# Reshaping a minibinder for Schistosoma mansoni cathepsin C

The target is cathepsin C, a cysteine protease from the blood fork-tailed parasite Schistosoma mansoni. The site is made mostly of loops, rich in aromatic side chains and dotted with charged ones. The binder is a helical miniprotein of 65 residues.

Target sequence: LPLEFDWTSPPDGSRSPVTPIRNQGICGSCYASPSAAALEARIRLVSNFSEQPILSPQTVVDCSPYSEGCNGGFPFLIAGKYGEDFGLPQKIVIPYTGEDTGKCTVSKNCTRYYTTDYSYIGGYYGATNEKLMQLELISNGPFPVGFEVYEDFQFYKEGIYHHTTVQTDHYNFNPFELTNHAVLLVGYGVDKLSGEPYWKVKNSWGVEWGEQGYFRILRGTDECGVESLGVRFDPVL

Starting binder: NKEERIKRKQIYIEAELEALLDIAEHRPEEGLMRIEEFLNRLNEDEREYGIKFIIKYIKEKAEKQ

Computed backbone of the complex, before any changes:
């Protein structure tokens, strides 16, 4: 495995399959954005860029029976199950509004892009690890991951994110949130100065957040659960 | 209309619980915690539906073994 790999800037100088940064707004659609972005990237790679759709996270918000619109969902059920059962149409069909009207207005006749063979990386939940994620990334393209967002992440601006473990003495209260945000893993590397290994991750909070819409997070220790919920799939062309 | 929304929510509950039960099969403590958190976000009717689905899922899995 190479020491670093970044689909936003492929090492051979080839074209990046990673689409522009999205902003989900106040809608809790973080599961939909990386699902669409992963499929966009994998379609570009598999088709050698002969197909370059921009897909519709809004369709997922409006139409998916496997999620709760602006109130959350899982990439496993969207990039995986919804992509397999219903497919994702392009952004032109339904542009992103960030509103959950409760109405699915997508025509049954529109072009849709499907997924197949979805699973957690490694074959089942718990089998995922750092090396398998690196292999999946290089072999097949970007993929969605989940991780636990703690309060300190909201102040992230740059660098390799580490969650500082804080011991709490609050009685019986467990504010522990299991993985509650979904993002797109696009690369990995090692910081030359600190020697710290990291993942490069595409967020959906706009281009002005973090490192031009991206963030880096510690790699190798399942930081915030980031190495537990990777979802793989193949696009259907 | 109201009936369609109830059915759509039930489909969601089943899909989510099936995914969480699969987690619980491989990581029981974490999976059960996630199931409890999910059920706690549901209203009483929805939670009752979810619990019935969990019981059905477990019974069907036991019969296949």
């Amino acid at each position: 495995l190479p020491l670093e790999f970044d689909w936003t800037s492929p090492p051979d100088g080839s074209r990046s399959p990673v689409t522009p940064i999205r902003n989900q707004g106040i809608c809790g659609s973080c599961y939909a954005s990386p699902s669409a972005a992963a499929l966009e990237a994998r379609i570009r790679l598999v088709s050698n860029f002969s197909e370059q759709p921009i897909l519709s996270p809004q369709t997922v918000v409006d139409c998916s029976p496997y999620s709760e619109g602006c109130n959350g969902g899982f990439p496993f059920l969207i990039a995986g199950k919804y992509g397999e059962d219903f497919g994702l149409p392009q952004k032109i069909v339904i542009p992103y509004t960030g509103e959950d009207t409760g109405k699915c207005t997508v025509s049954k006749n529109c072009t849709r892009y499907y997924t197949t063979d979805y699973s957690y990386i490694g074959g089942y939940y718990g089998a995922t690890n750092e090396k398998l994620m690196q292999l999946e990334l290089i072999s097949n393209g970007p993929f969605p991951v989940g991780f636990e967002v703690y309060e300190d992440f909201q102040f992230y601006k740059e660098g390799i994110y580490h969650h500082t473990t804080v011991q709490t003495d609050h009685y019986n209260f467990n504010p522990f949130e299991l993985t509650n945000h979904a993002v797109l893993l696009v690369g990995y590397g090692v910081d030359k100065l600190s020697g710290e290994p990291y993942w490069k991750v595409k967020n959906s909070w706009g281009v002005e957040w973090g490192e031009q819409g991206y963030f880096r997070i510690l790699r190798g220790t399942d930081e915030c659960g980031v190495e537990s919920l990777g979802v793989r799939f193949d696009p259907v062309l | 209309n109201k009936e369609e929304r109830i059915k759509r929510k039930q489909i969601y509950i089943e899909a989510e619980l099936e995914a969480l039960l699969d987690i619980a099969e491989h990581r029981p403590e974490e999976g059960l915690m996630r199931i409890e958190e999910f059920l706690n976000r549901l209203n009483e009717d929805e939670r009752e539906y979810g619990i019935k689905f969990i019981i059905k899922y477990i019974k069907e899995k036991a019969e296949k073994q």

All structures and binding changes here are computed predictions, with nothing measured at the bench. Each mutant is compared with the parent sequence, meaning the best design up to that point.

## 1. p.Tyr12Ala

Carrying p.Tyr12Ala, the design is predicted to be a weaker binder than the parent sequence. In the binder's first helix, Tyr12 rests against target Tyr66, Ser67 and Glu68 and shares a backbone hydrogen bond with target Pro65. The mutant cannot be placed reliably on the target. Alanine could make the same backbone bond, so the missing ring is the likely cause. Tyr12 stays.

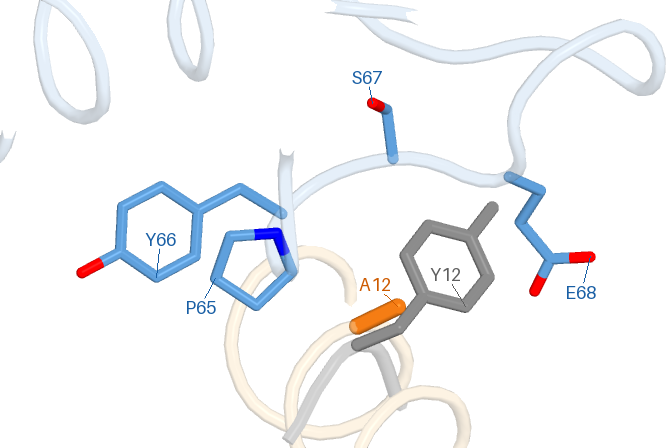
The p.Tyr12Ala site, with the old side chain in gray, the new one in orange and target Pro65, Tyr66, Ser67 and Glu68 in blue. Throughout, dashed lines are the polar contacts of just the one model drawn; only those that persist from model to model count as bonds in the text.

## 2. p.Glu37Ser

For the binder carrying p.Glu37Ser, predicted association with the target is favored over the parent sequence. Glu37, in the second helix, has no consistent partner. Serine only grazes target Leu178, while binder Glu29 gains contact with target Phe176. These contacts explain little, though removing a negative charge near target Glu177 may help. Ser37 is carried forward.

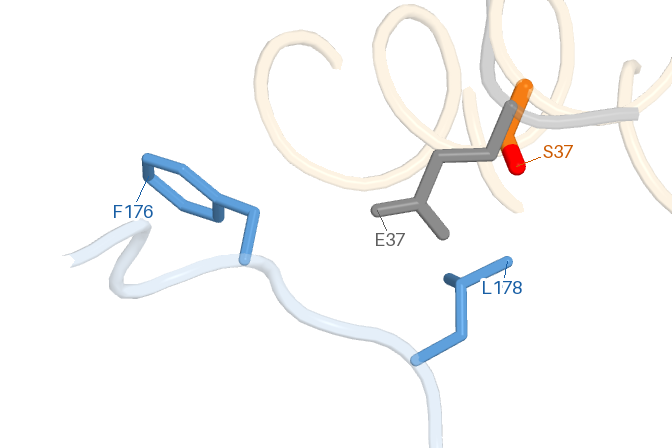
The p.Glu37Ser site with target Phe176 and Leu178.

## 3. p.Ala15Tyr

The substitution p.Ala15Tyr is expected to leave the binder holding the target far less tightly. Ala15, in the first helix, tucks against target Tyr66 and Lys81. With tyrosine, no dependable binding arrangement emerges, which suggests that a large ring cannot fit where the methyl group sits. Ala15 stays.

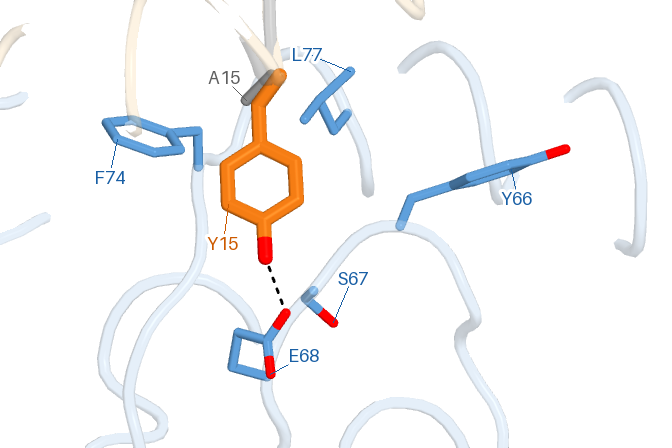
The p.Ala15Tyr site, with the old binder overlaid on the new pose, beside target Tyr66, Ser67, Glu68, Phe74 and Leu77.

## 4. p.Glu16Val/p.Arg34Phe

With p.Glu16Val/p.Arg34Phe, the design is predicted to be a far stronger binder. In the first helix, Glu16 lies against target Phe74, whereas Val16 meets target Phe176. In the second, Arg34 touches target Leu178, whereas Phe34 settles against target Tyr125, Asn174 and Pro175.

The binder also shifts. Its Ala15 and Ala19 reach target Leu77 and Phe176 respectively, and its Glu18 forms a salt bridge with target Lys81. Binder Arg27 and Glu30 lose hydrogen bonds, and Glu29 leaves target Phe176. Trading charged side chains for nonpolar ones plausibly suits this aromatic surface, though neither substitution can take sole credit. Both join the parent sequence.

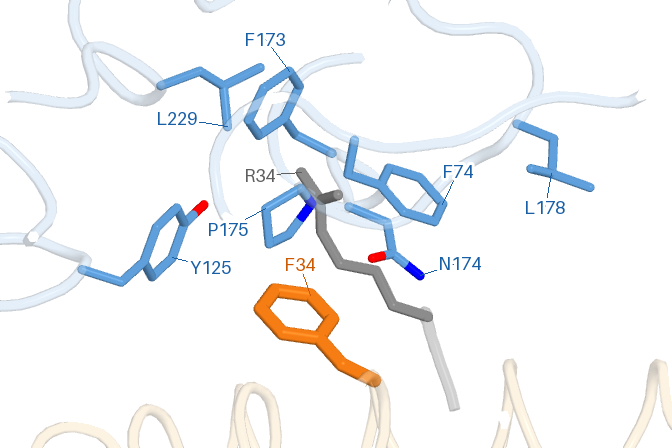
The p.Arg34Phe site with target residues including Tyr125, Asn174, Pro175 and Leu178.

## 5. p.Lys9Arg/p.His26Val

For the binder carrying p.Lys9Arg/p.His26Val, computed association is on par with the parent sequence. Both first-helix positions keep their roles: arginine preserves the salt bridge to target Glu68, and valine replaces histidine against target Tyr124. Binder Tyr12 gains a hydrogen bond to target Glu68, while binder Arg8 loses one to target Ser64. Neither substitution is kept.

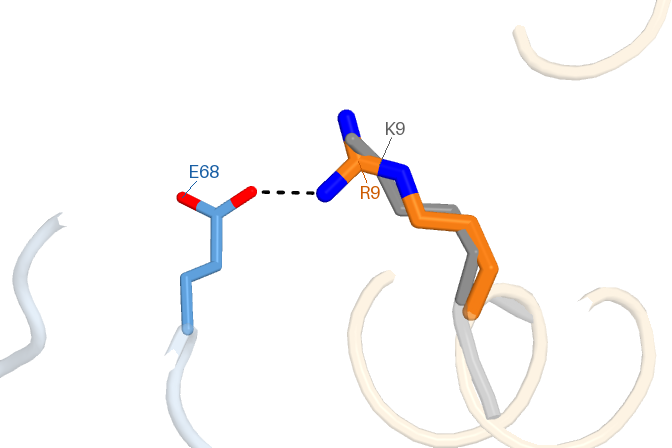
The p.Lys9Arg site with target Glu68.

## 6. p.Ile11Trp/p.Ser37His

Together, p.Ile11Trp/p.Ser37His are expected to loosen binding. Binder Ile11 sits against target Pro65 and Tyr66, and tryptophan trades the Tyr66 contact for target Phe86. Binder Ser37 skims target Asn174, while histidine brushes target Tyr171, Asn174 and Glu177.

Binder Met33 gains contact with target Asn172, but binder Val16 and Ala19 both lose target Phe176. The extra bulk may disturb the fit, with either substitution potentially responsible. Both are dropped.

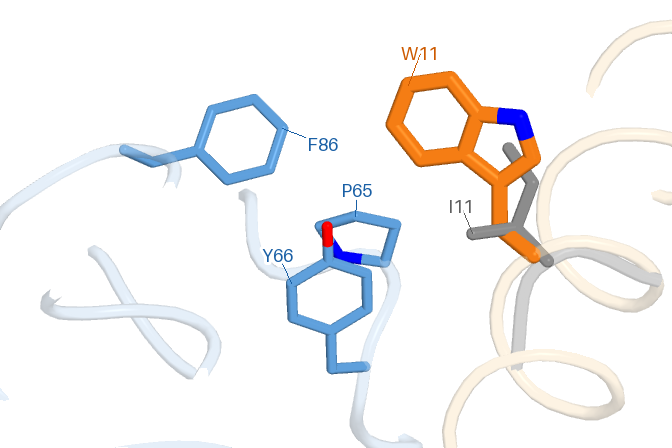
The p.Ile11Trp site with target Pro65, Tyr66 and Phe86.

## 7. p.Arg8Gln/p.Tyr12Ile

Carrying p.Arg8Gln/p.Tyr12Ile, the design is predicted to be a far weaker binder. In the parent sequence, Arg8 hydrogen-bonds to the backbone of target Ser64, and Tyr12 lies along target Tyr66, Ser67 and Glu68. The mutant's placement is too uncertain to assign contacts. Losing the ring again is a plausible cause, although glutamine may contribute. The parent sequence stands.

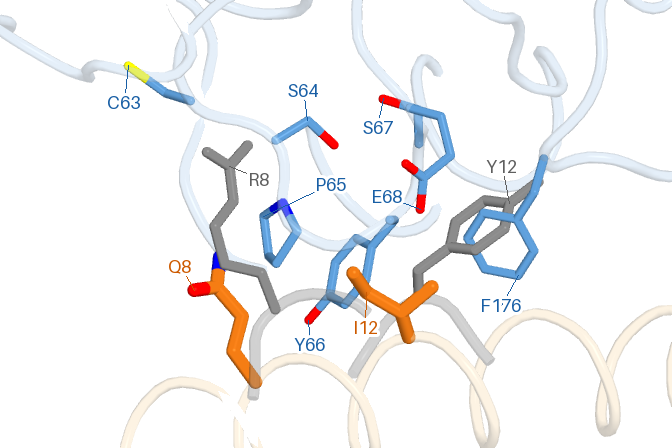
The p.Arg8Gln/p.Tyr12Ile sites with target Cys63 through Glu68 and Phe176.

## 8. p.Phe34Thr

For the binder carrying p.Phe34Thr, modelled association is disfavored relative to the parent sequence. Threonine hydrogen-bonds to target Asn174 but gives up the ring's packing against target Tyr125 and Pro175. Binder Ala15 loses target Leu77, and binder Val16 and Ala19 lose target Phe176.

New hydrogen bonds from binder Tyr12 and Glu30 apparently fail to compensate. This single substitution supports a contribution from Phe34 itself, probably through covering nonpolar surface, and Phe34 stays.

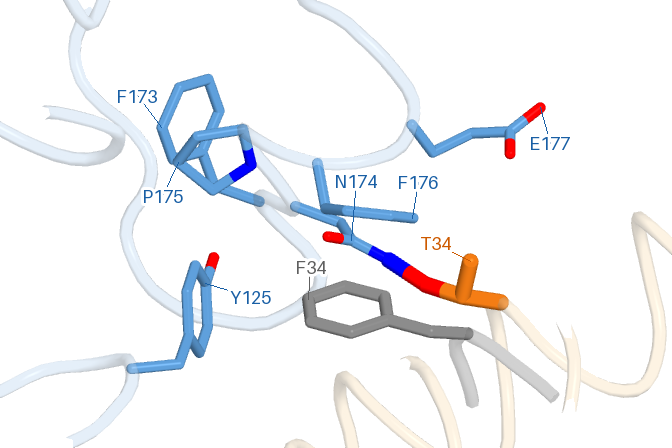
The p.Phe34Thr site with target Tyr125 and Phe173 through Glu177.

## 9. p.Ala19Met

The substitution p.Ala19Met is expected to leave the binder holding on slightly more tightly. Ala19, in the first helix, touches target Phe76 and Phe176. Methionine keeps both and reaches target Phe74 and Leu77, suggesting that its flexible chain fills spare hydrophobic space.

Target Phe176 loses contact with binder Val16 but gains binder Phe34, and binder Ser37 hydrogen-bonds to target Asn174. Met19 is carried forward.

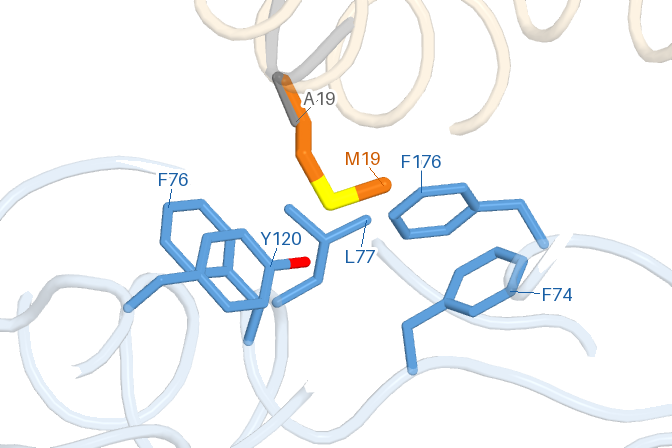
The p.Ala19Met site with target Phe74, Phe76, Leu77, Tyr120 and Phe176.

## 10. p.Arg8Met/p.Arg41Lys

With p.Arg8Met/p.Arg41Lys, the design is predicted to bind about as well as the parent sequence. Binder Arg8 hydrogen-bonds to the backbone of target Asp62 and Ser64, whereas methionine leans on target Pro65. In the second helix, Lys41 keeps arginine's salt bridge to target Glu177 but loses its bond to the backbone of target Phe176. These hydrogen bonds seem dispensable or replaceable. Neither substitution is kept.

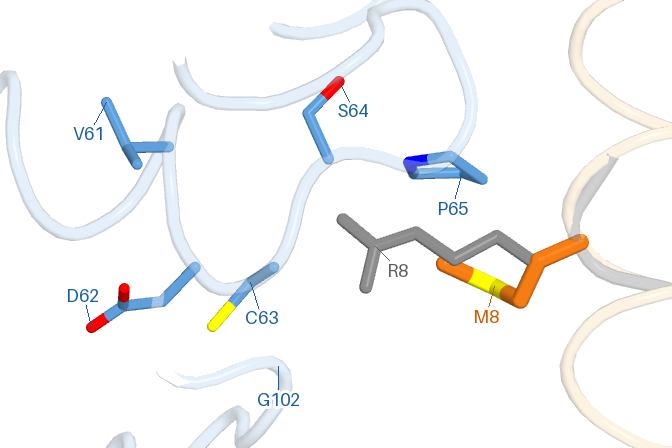
The p.Arg8Met site with target Val61 through Pro65 and Gly102.

## 11. p.Arg8Met

For the binder carrying p.Arg8Met alone, computed association roughly matches the parent sequence. Packing against target Pro65 again replaces hydrogen bonds to target Asp62 and Ser64. The exchange looks even, which implies that Lys41 hides no sizeable effect in the previous mutant. Arg8 stays.

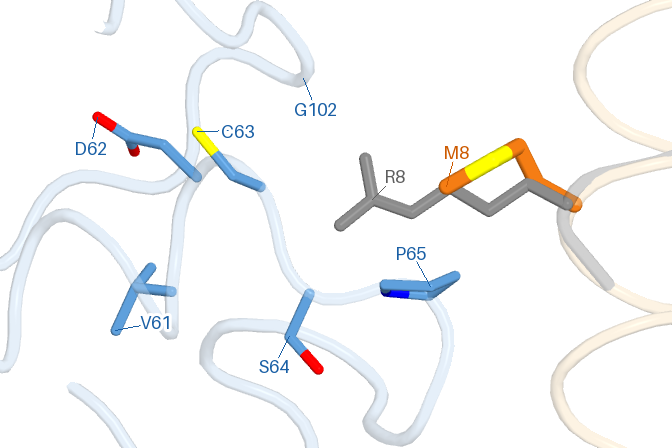
The p.Arg8Met site with target residues including Asp62, Ser64 and Pro65.

## 12. p.His26Phe

The substitution p.His26Phe is expected to leave binding about as tight as before. At the end of the first helix, either ring rests against target Tyr124. Elsewhere, binder Met19 loses target Phe74, and binder Ser37 and Arg41 each lose a hydrogen bond, while Ser37 moves against target Glu177. A more hydrophobic ring offers no evident benefit, so His26 stays.

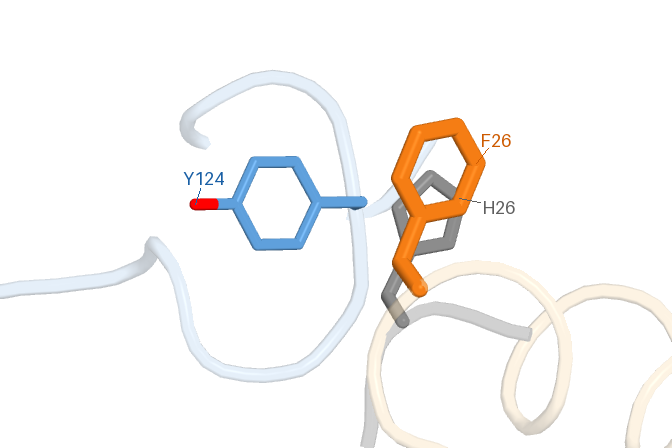
The p.His26Phe site with target Tyr124.

## 13. p.Tyr12Phe

Carrying p.Tyr12Phe, the design is predicted to bind much like the parent sequence. Phenylalanine preserves the backbone bond with target Pro65 and the packing along target Tyr66, Ser67 and Glu68. Alongside the alanine and isoleucine mutants, this suggests that the ring matters and the hydroxyl is optional. Tyr12 is retained.

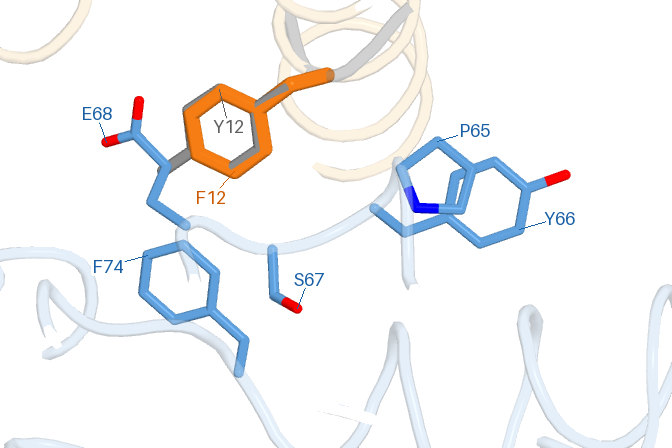
The p.Tyr12Phe site with target Pro65, Tyr66, Ser67, Glu68 and Phe74.

## 14. p.Ile23Phe/p.Arg27Val

For the binder carrying p.Ile23Phe/p.Arg27Val, modelled association is about level with the parent sequence. Ile23, in the first helix, touches target Tyr125 and Phe176, while phenylalanine touches target Tyr120 and Tyr125. In the binder's loop, Val27 keeps arginine's contact with target Tyr125.

Binder Glu18 loses its salt bridge and Met19 loses some packing, but binder Arg8, Tyr12 and Val16 gain contacts. The changes may offset one another, and neither substitution is kept.

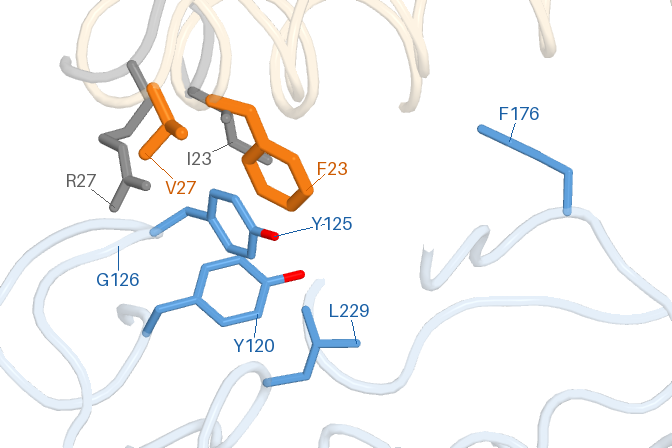
The p.Ile23Phe/p.Arg27Val sites with target Tyr120, Tyr125, Gly126, Phe176 and Leu229.

## 15. p.Lys9Arg

On its own, p.Lys9Arg is expected to leave binding essentially unchanged. Both side chains form a salt bridge with target Glu68, so either positive group appears to serve. Binder Arg8 and Tyr12 gain hydrogen bonds, while binder Arg41 loses one. Lys9 stays.

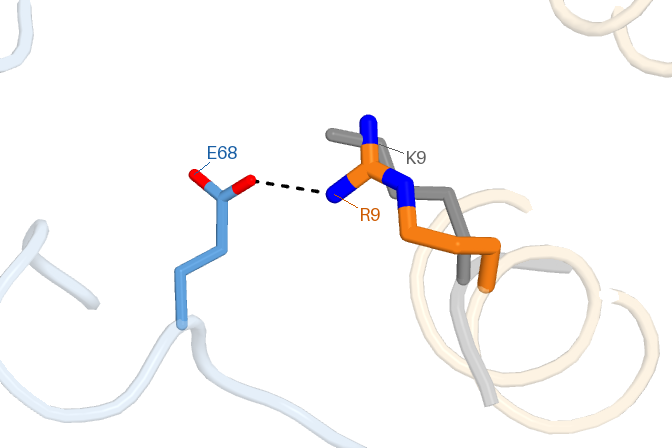
The p.Lys9Arg substitution beside target Glu68.

## 16. p.Arg27Gln

With p.Arg27Gln, the design is predicted to bind about as strongly as the parent sequence. Glutamine, like arginine, lies against target Tyr125, suggesting that this loop position needs no charge. Binder Met19, Ser37 and Arg41 adjust their contacts as they do with p.His26Phe, again without evident cost. Arg27 stays.

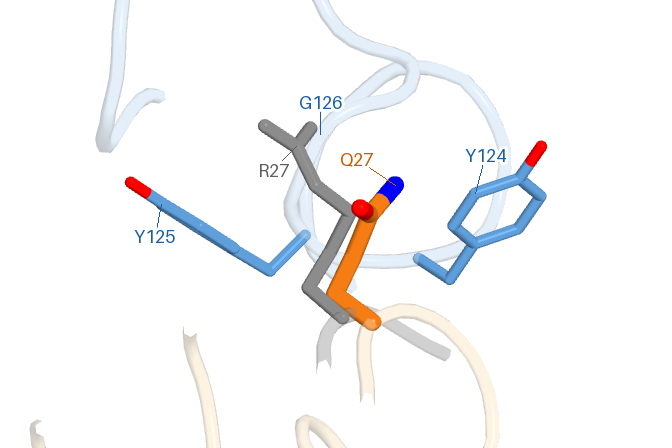
The p.Arg27Gln site with target Tyr124, Tyr125 and Gly126.

## What this target wants from a binder

The best design is mutant 9, which carries p.Glu16Val/p.Ala19Met/p.Arg34Phe/p.Glu37Ser. It is predicted to bind far better than the starting binder, with a confidently modelled interface.

Final binder: NKEERIKRKQIYIEAVLEMLLDIAEHRPEEGLMFIESFLNRLNEDEREYGIKFIIKYIKEKAEKQ

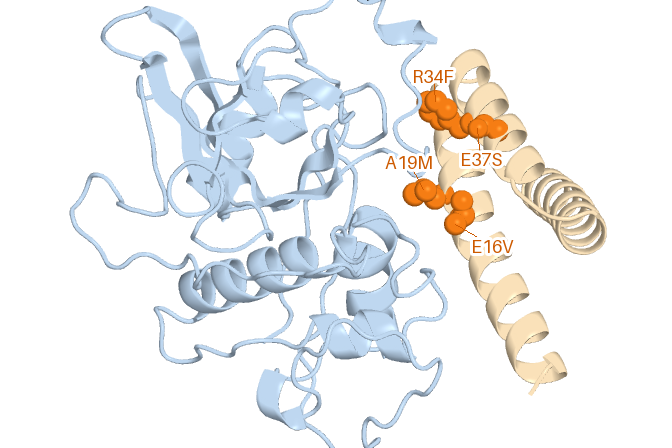
The final complex, with the target in pale blue, the binder in pale orange and side chains that differ from the start as orange spheres.

Along the binder's first helix, the predictions favor an aromatic ring at position 12 against target Tyr66 through Glu68, and a small residue at 15. They slightly prefer methionine to alanine at 19, among target Phe74, Phe76, Leu77 and Phe176. On the second helix, they favor phenylalanine at 34, against target Tyr125 and Asn174 through Phe176, and serine over glutamate at 37. Binder Val16 accompanies the largest gain, but its own contribution is untested.

Binder Lys9, Glu18 and Arg41 add salt bridges to target Glu68, Lys81 and Glu177 respectively. Binder positions 8, 9, 23, 26, 27 and 41 each accept at least one alternative with little predicted change.

The predictions argue against removing the ring at binder position 12 or 34, crowding position 15, or enlarging 11 and 37 together. On this surface, they appear to reward well-fitted nonpolar packing more than extra hydrogen bonds.